Editing a minibinder against a Streptosporangiaceae regulatory protein

The target was a protein from Streptosporangiaceae annotated as "transcriptional regulatory protein, C terminal".

Target sequence: MSVQESVTLDPDSLGQGESAFPVVARCLSQFRLEVDGQPVSHWRAGKARALFQYLLVNRGRLVHKDRLHEVLWPERDDHGSSSLKVAVHAVRRVLTEVQDGDGFTLLHQNRGYLLRTDGAWVDIEEFERAFEQGRAAWVAKDHDRAIMWFQRTADLYTGDFLAGETGDWITEQRQWMRGTALRALSALRTETLESEDWPAAMHWCRRTLDLDPCHEGTYQTLMMMHGELGELGRVLSWYEVCRHRLRTDLGIEPSERTERLLAALMQGRSRMPLTSSRPR

Starting binder sequence: MKYELRMRYKKENKEFFKRIKKKLEKLLKDGSPENIEIVEEILETLQDVFGDDGEFISLVKFVR

Predicted structure:
Amino acid sequence: MSVQESVTLDPDSLGQGESAFPVVARCLSQFRLEVDGQPVSHWRAGKARALFQYLLVNRGRLVHKDRLHEVLWPERDDHGSSSLKVAVHAVRRVLTEVQDGDGFTLLHQNRGYLLRTDGAWVDIEEFERAFEQGRAAWVAKDHDRAIMWFQRTADLYTGDFLAGETGDWITEQRQWMRGTALRALSALRTETLESEDWPAAMHWCRRTLDLDPCHEGTYQTLMMMHGELGELGRVLSWYEVCRHRLRTDLGIEPSERTERLLAALMQGRSRMPLTSSRPR
Amino acid sequence: MKYELRMRYKKENKEFFKRIKKKLEKLLKDGSPENIEIVEEILETLQDVFGDDGEFISLVKFVR
């Protein structure tokens, strides 16, 4: 007799989940704005959506009009136009049409704009908060809480920031968020390896390689785990994938440490004595 | 050879897969249970890494 039970963590134990909010914005992967589960698709393309996205990244902080012009219209033939006013009006129309006063509030203050997100669930806000909570717990040596928050950070990172969109500011933000996710994944790999939770450690290793295909230490970790399990084909194939990606993307060979690791693991599993040694 | 190996992969990875295929065929030539297990492990890893959206497909079958 077996009892099959789906263990579901209370979403509120890790902060407020998106199901508690009528207004949801997602920037990790393709941009989506949803109200009561219905997507908002009437952005009028162009700069209104980009303005909203930029203010969303800077949520809670005043962004001066000159900065908005610089970021959204970097070509000089647009400066001095009313393009920002048109974009602001378009954002206001979208927000007015799709929400009932709660969610996002666009404020004009002094000579700039500020977007408040108090009534909305925003994935990048949750992503940043989760990472900071994990980092703080890690510094405090509360590794159980740190792993909980870092797993939340990794789970929120469903893809590149504003996938498919272009702009220098987007590239910079995308790089920062990818780096942040990689740091969370590093902690997750470390802790699951120390606790000998091989399936979880392998999962976080693969997530790491999705974001950084040339992360050589992660290949070494995968090789060691599979070697411990006697899975020589997997040891060899992870090494070959590592070598392929390093050569293709970086033009380099695997490190001496990786080569020695391969040799040691293959000798122990072949049951044939190999006497090769390489000076280091 | 007792086993036939077929692979389909993206053109950009052609040199990599040609190299791997030679190693796999060498293992399959012996045909020992240990070598077959190694081949299967290699193909499973390649499926995990390159198999998104059917971009990598492999087949190993016994031939007379």
């Amino acid at each position: 007799m077996s009892v099959q039970e789906s263990v579901t963590l209370d979403p509120d134990s890790l902060g407020q989940g998106e199901s508690a909010f009528p207004v949801v914005a997602r920037c990790l992967s393709q941009f989506r704005l949803e109200v009561d589960g219905q997507p908002v698709s009437h952005w009028r393309a162009g700069k209104a959506r980009a303005l909203f996205q930029y203010l969303l990244v800077n949520r809670g902080r005043l962004v001066h009009k000159d900065r908005l012009h610089e970021v959204l219209w970097p070509e000089r033939d647009d400066h001095g136009s009313s393009s920002l006013k048109v974009a602001v009006h378009a954002v206001r129309r979208v927000l007015t049409e799709v929400q009932d006063g709660d969610g996002f509030t666009l404020l004009h203050q002094n000579r700039g704009y500020l977007l408040r997100t108090d009534g909305a669930w925003v994935d990048i806000e949750e992503f940043e908060r989760a990472f900071e909570q994990g980092r703080a717990a890690w510094v405090a040596k509360d590794h159980d809480r740190a792993i909980m928050w870092f797993q939340r950070t990794a789970d929120l990172y469903t893809g590149d920031f504003l996938a498919g969109e272009t702009g220098d500011w987007i590239t910079e933000q995308r790089q920062w968020m990818r780096g942040t996710a990689l740091r969370a994944l590093s902690a997750l790999r470390t802790e699951t390896l120390e606790s000998e939770d091989w399936p979880a450690a392998m999962h976080w290793c693969r997530r790491t390689l999705d974001l950084d295909p040339c992360h050589e230490g992660t290949y070494q970790t995968l090789m060691m785990m599979h070697g411990e399990l006697g899975e020589l084909g997997r040891v060899l194939s992870w090494y070959e994938v590592c070598r392929h990606r390093l050569r293709t993307d970086l033009g380099i060979e695997p490190s001496e440490r990786t080569e020695r690791l391969l040799a040691a693991l293959m000798q122990g599993r072949s049951r044939m004595p190999l006497t090769s040694s390489r000076p280091r | 050879m007792k086993y036939e190996l077929r692979m389909r992969y993206k053109k950009e990875n052609k040199e990599f897969f040609k190299r791997i295929k030679k190693k796999l065929e060498k293992l399959l030539k012996d045909g020992s249970p240990e070598n077959i297990e190694i081949v299967e492990e290699i193909l499973e890893t390649l499926q995990d890494v390159f198999g998104d959206d059917g971009e990598f497909i492999s087949l190993v079958k016994f031939v007379r």

All structures and changes in binding described here were predicted by computer, and none was measured at the bench.

Round 1 introduced K23M in the binder's first helix, and was predicted to improve binding greatly. The starting design could not be placed reliably on the target, whereas the variant docked with M23 resting against target E240. Methionine's flexible, uncharged chain may suit the hydrocarbon stem of that glutamate. With no dependable earlier pose to compare, however, this contact could not account for the size of the gain. The K23M variant became the working design.

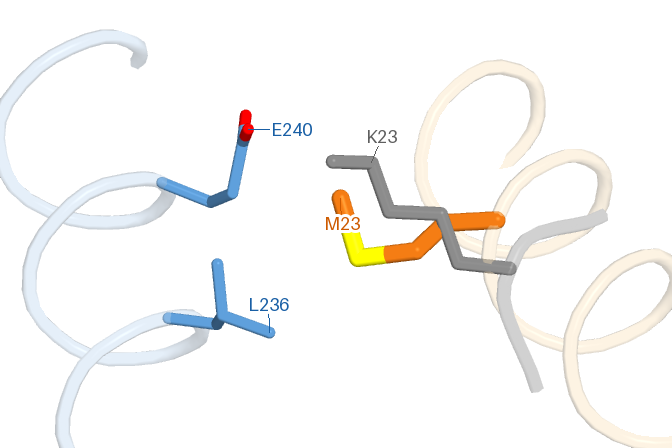
K23M near target L236 and E240, with the old side chain in gray, the new one in orange and target residues in blue. These views use one predicted model apiece and draw its polar contacts as dashes; a bond that most other predictions lack is treated as absent in the text.

Round 2 made the edit E41Q in the binder's second helix, and the complex was predicted to be more stable. Like the glutamate before it, Q41 lay against target E231, G233 and R234 and hydrogen-bonded to the backbone of L232 and G233. The neutral amide probably helped by keeping those bonds while removing a negative charge beside E231. The gain came even though binder I42 and T45 lost their contacts with target S237, and binder D48 lost its salt bridge to target R234. The edit was kept, making K23M/E41Q the working design.

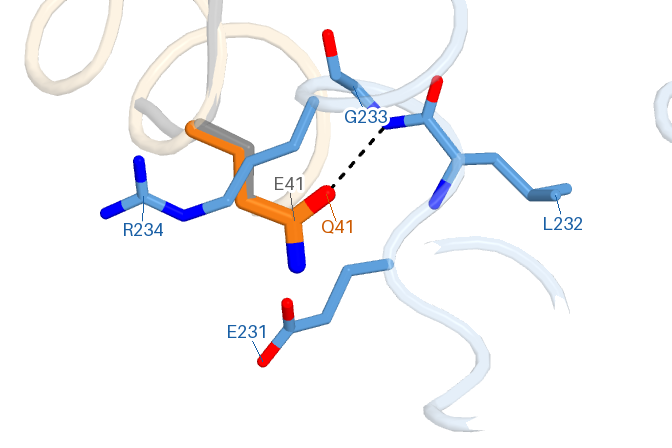
E41Q with target E231, L232, G233 and R234.

In round 3, Q41L was predicted to impair binding severely. Leucine still touched target E231, G233 and R234, but its side chain has no polar atoms, and the hydrogen bonds to the backbone of L232 and G233 disappeared. Binder I42 and T45 regained their contacts with target S237, evidently without making up the loss. This suggested that the backbone bonds mattered more than simply filling the space. Q41 stayed.

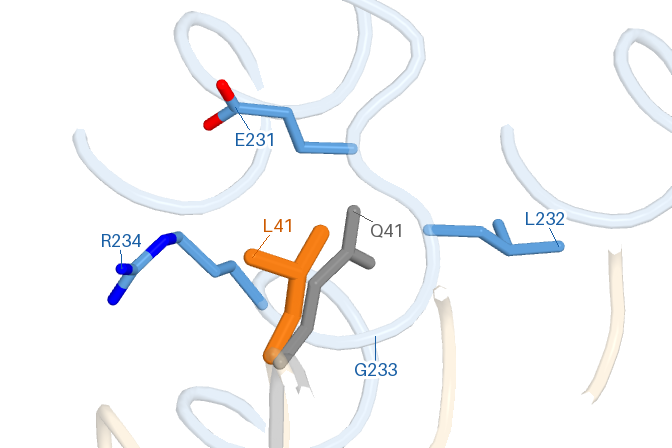
Q41L beside target E231, L232, G233 and R234.

Round 4 tested I42E, next along the second helix, and the prediction was a sharply destabilized complex. I42 had rested on target G233. The glutamate kept that contact, reached L236 and formed a backbone hydrogen bond with S237, while binder Q41 slipped away from target R234. A likely cost was holding a charged carboxylate against glycine and leucine, which offer little to replace the water it gives up. The edit was rejected.

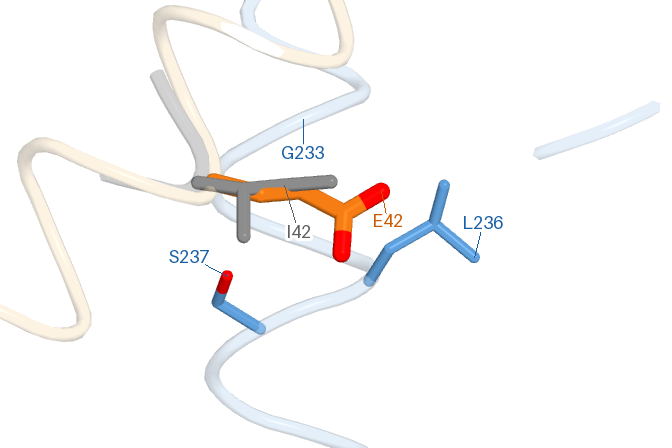
I42E with target G233, L236 and S237.

Round 5 brought R19Y to the first helix, with no appreciable change in predicted binding. R19 had formed a salt bridge with target E240, but also lay against the like-charged R243. Tyrosine touched and hydrogen-bonded to E240, so giving up the attraction may have been offset by escaping the repulsion. Elsewhere, binder Y9 and E12 reached target T248 and Y9 hydrogen-bonded to D249, while binder F16 left target V241 and binder I20 left E240. The working design kept R19.

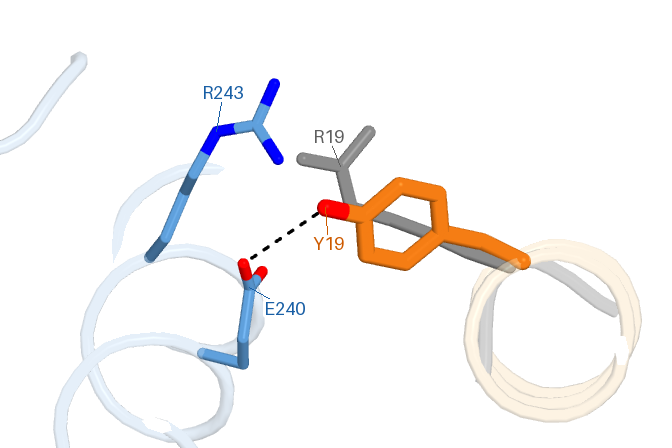
R19Y next to target E240 and R243.

Round 6 tried I42M, which left the predicted stability of the complex about the same. Where isoleucine had touched only target G233, methionine also reached L236 and made a backbone hydrogen bond with S237. The glutamate of round 4 had made these same contacts and fared far worse, which pointed to its charge as the problem. The added contacts brought no clear benefit of their own, and I42 was retained.

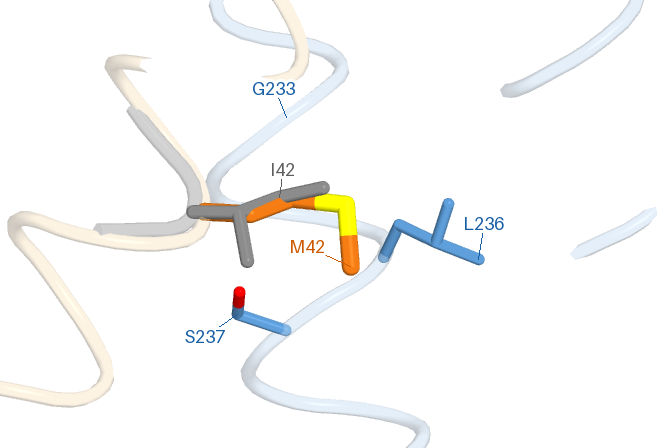
I42M alongside target G233, L236 and S237.

The edit in round 7, E12Q in a binder loop, had essentially no effect on predicted binding. E12 had only grazed target H244, and Q12 settled against T248, as did binder Y9. Meanwhile binder N13 lost its hydrogen bond to H244, and binder V49 lost touch with target V241. Position 12 seemed to lie at the rim of the interface, where its charge mattered little. The edit was not adopted.

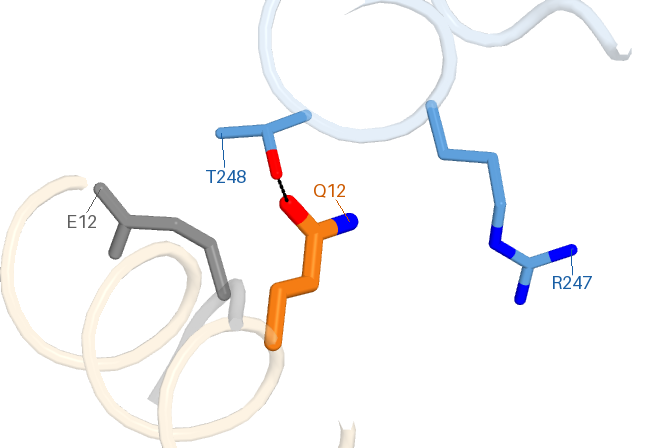
E12Q near target R247 and T248, with the old binder laid onto the new pose.

Round 8 placed I20T in the first helix, and predicted binding held roughly steady. I20 had leaned on target E240, whereas the smaller, more polar threonine made no consistent contact with the target. Binder R19 also moved off target R243. Other binder residues gained partners: R8 hydrogen-bonded to the backbone of target T248, Y9 touched T248, and E12 formed a salt bridge with R247. Either the I20 contact was minor or these gains compensated for it. The working design was unchanged.

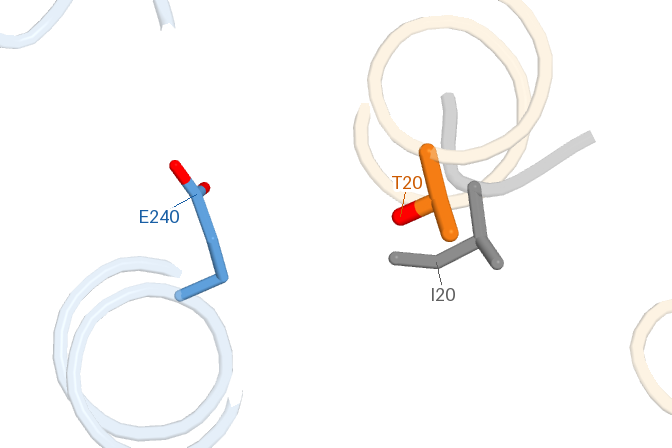
I20T and target E240.

In round 9, L46P in the second helix was predicted to destabilize the complex drastically. L46 had made only glancing contact with target V241, yet the proline variant could no longer be docked with any certainty. Proline lacks the backbone NH needed for helical hydrogen bonding, so it probably distorted the helix that presents binder Q41, T45 and V49. L46 was kept.

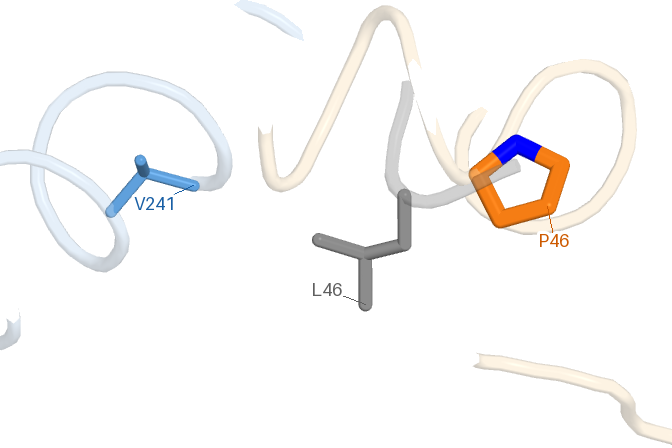
L46P near target V241, with the variant laid onto the earlier design's pose.

Round 10 examined the loop edit N13D, which was predicted neither to improve nor to impair binding noticeably. Asparagine and aspartate have nearly the same shape, and both hydrogen-bonded to target H244. Binder I42 and T45 regained target S237, and binder F50 came against H244, without changing the outcome. The loop appeared to tolerate a negative charge here, but the edit was not carried forward.

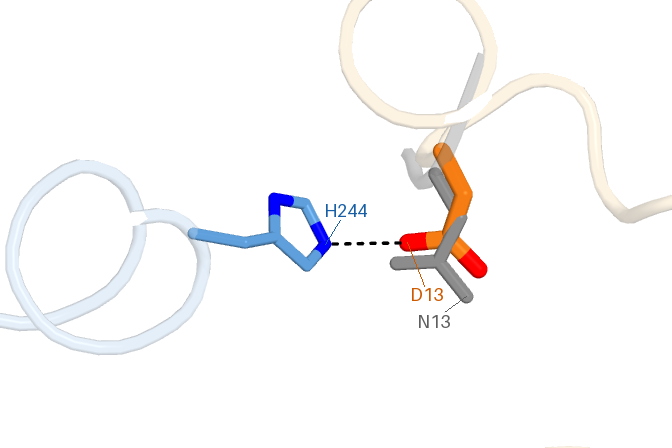
N13D with target H244.

Round 11 tested Q41Y, and a large loss of binding was predicted. The ring covered target E231, G233 and R234, as glutamine had, but made no hydrogen bonds to the backbone of L232 and G233. Binder N13 also lost its bond to target H244, and binder R19 no longer lay against E240. New contacts from binder Y9, E12 and F50 to target T248, R247 and H244, respectively, did not rescue it. As with leucine, the missing backbone bonds were the likeliest cause, and tyrosine's hydroxyl was presumably too far out to supply them. Q41 remained.

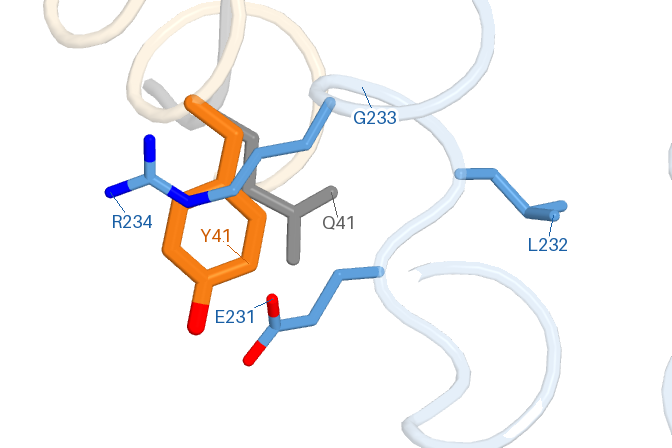
Q41Y among target E231, L232, G233 and R234.

With V49M in the second helix, round 12 gave a complex predicted to be less stable. Both side chains nestled against target W238 and V241, and the only addition was a contact between binder I38 and target L232. The contacts did not explain the decline, though compact valine may fit this hydrophobic patch better than a long, flexible chain. The working design kept V49.

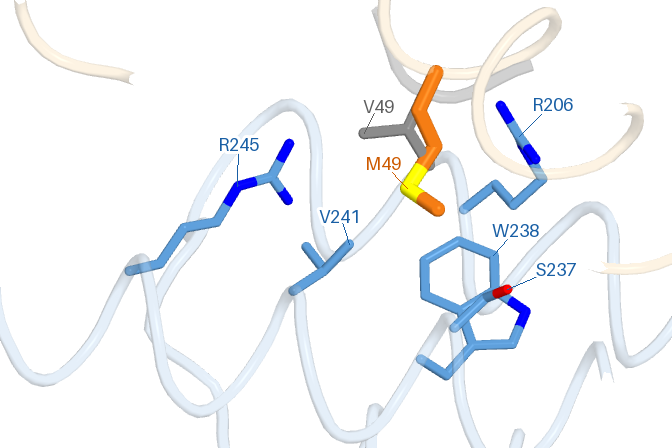
V49M with target R206, S237, W238, V241 and R245.

Round 13 made F16Y in the first helix, an edit predicted to impair binding. Tyrosine lay against target E240, V241 and H244 just as phenylalanine had, and binder D48 regained its salt bridge with target R234. No lost contact accounted for the result. The added hydroxyl formed no hydrogen bond with the target, so it may have been crowded or shielded from water without a partner. The edit was dropped.

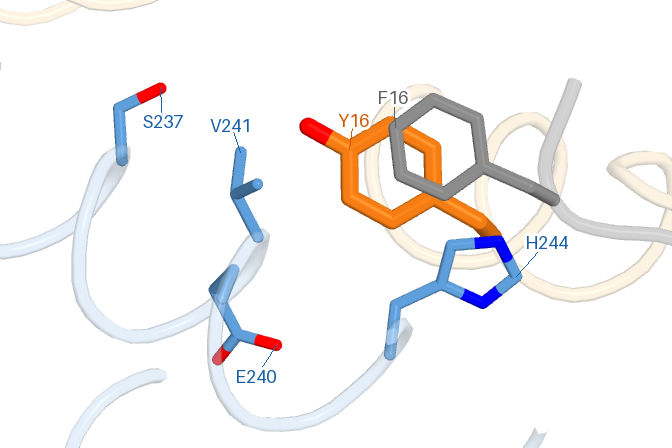
F16Y near target S237, E240, V241 and H244.

In round 14, F16L made little difference to predicted binding. Leucine kept the contacts with target E240 and H244 but fell short of V241. Binder V49 also lost V241, and binder R19 no longer rested against E240. Together with the tyrosine result, this suggested that nonpolar character mattered more at position 16 than an aromatic ring. F16 was retained.

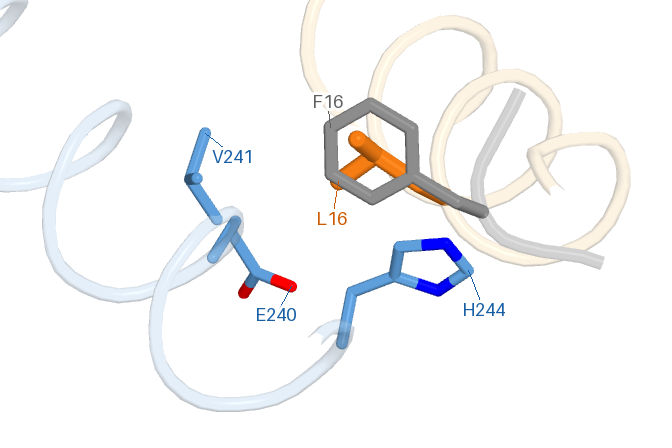
F16L with target E240, V241 and H244.

The best design overall was K23M/E41Q. It had a confidently modelled interface and was predicted to bind far better than the starting design.

Final binder sequence: MKYELRMRYKKENKEFFKRIKKMLEKLLKDGSPENIEIVEQILETLQDVFGDDGEFISLVKFVR

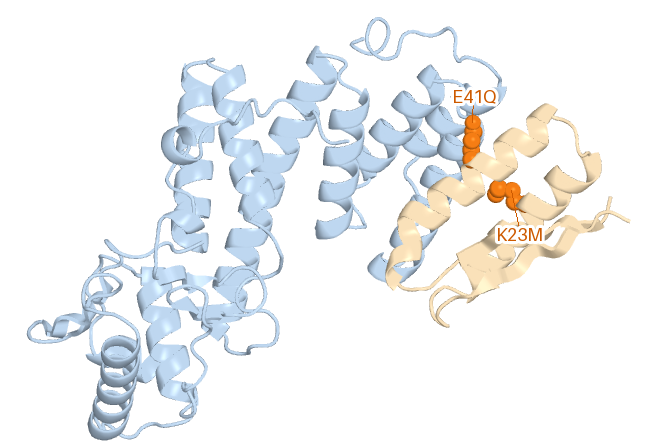
The whole final complex, with the target in pale blue, the binder in pale orange and the side chains that differ from the start as orange spheres.

For this target, the predictions favor a binder that lays two helices against the mostly helical stretch from E231 to H244. On the binder's first helix, they favor methionine over lysine at 23, against target E240, and a nonpolar residue at 16, where phenylalanine or leucine served and tyrosine did less well. On the second, they favor glutamine at 41, a neutral side chain able to hydrogen-bond to the backbone of target L232 and G233. They also favor an uncharged, hydrophobic residue at 42, over target G233, and compact valine at 49, against target W238 and V241.

In the final model, binder E44 and D48 formed salt bridges with target R234 and R206, respectively. Binder T45 hydrogen-bonded to R234 and touched S237 and W238, and binder I38 touched G233, but none of these positions was edited, so their importance was untested. Binder positions 12, 13, 19 and 20 each tolerated the one substitution tried. The predictions argue most strongly against leucine or tyrosine at 41, a negative charge at 42, and proline within the second helix at 46.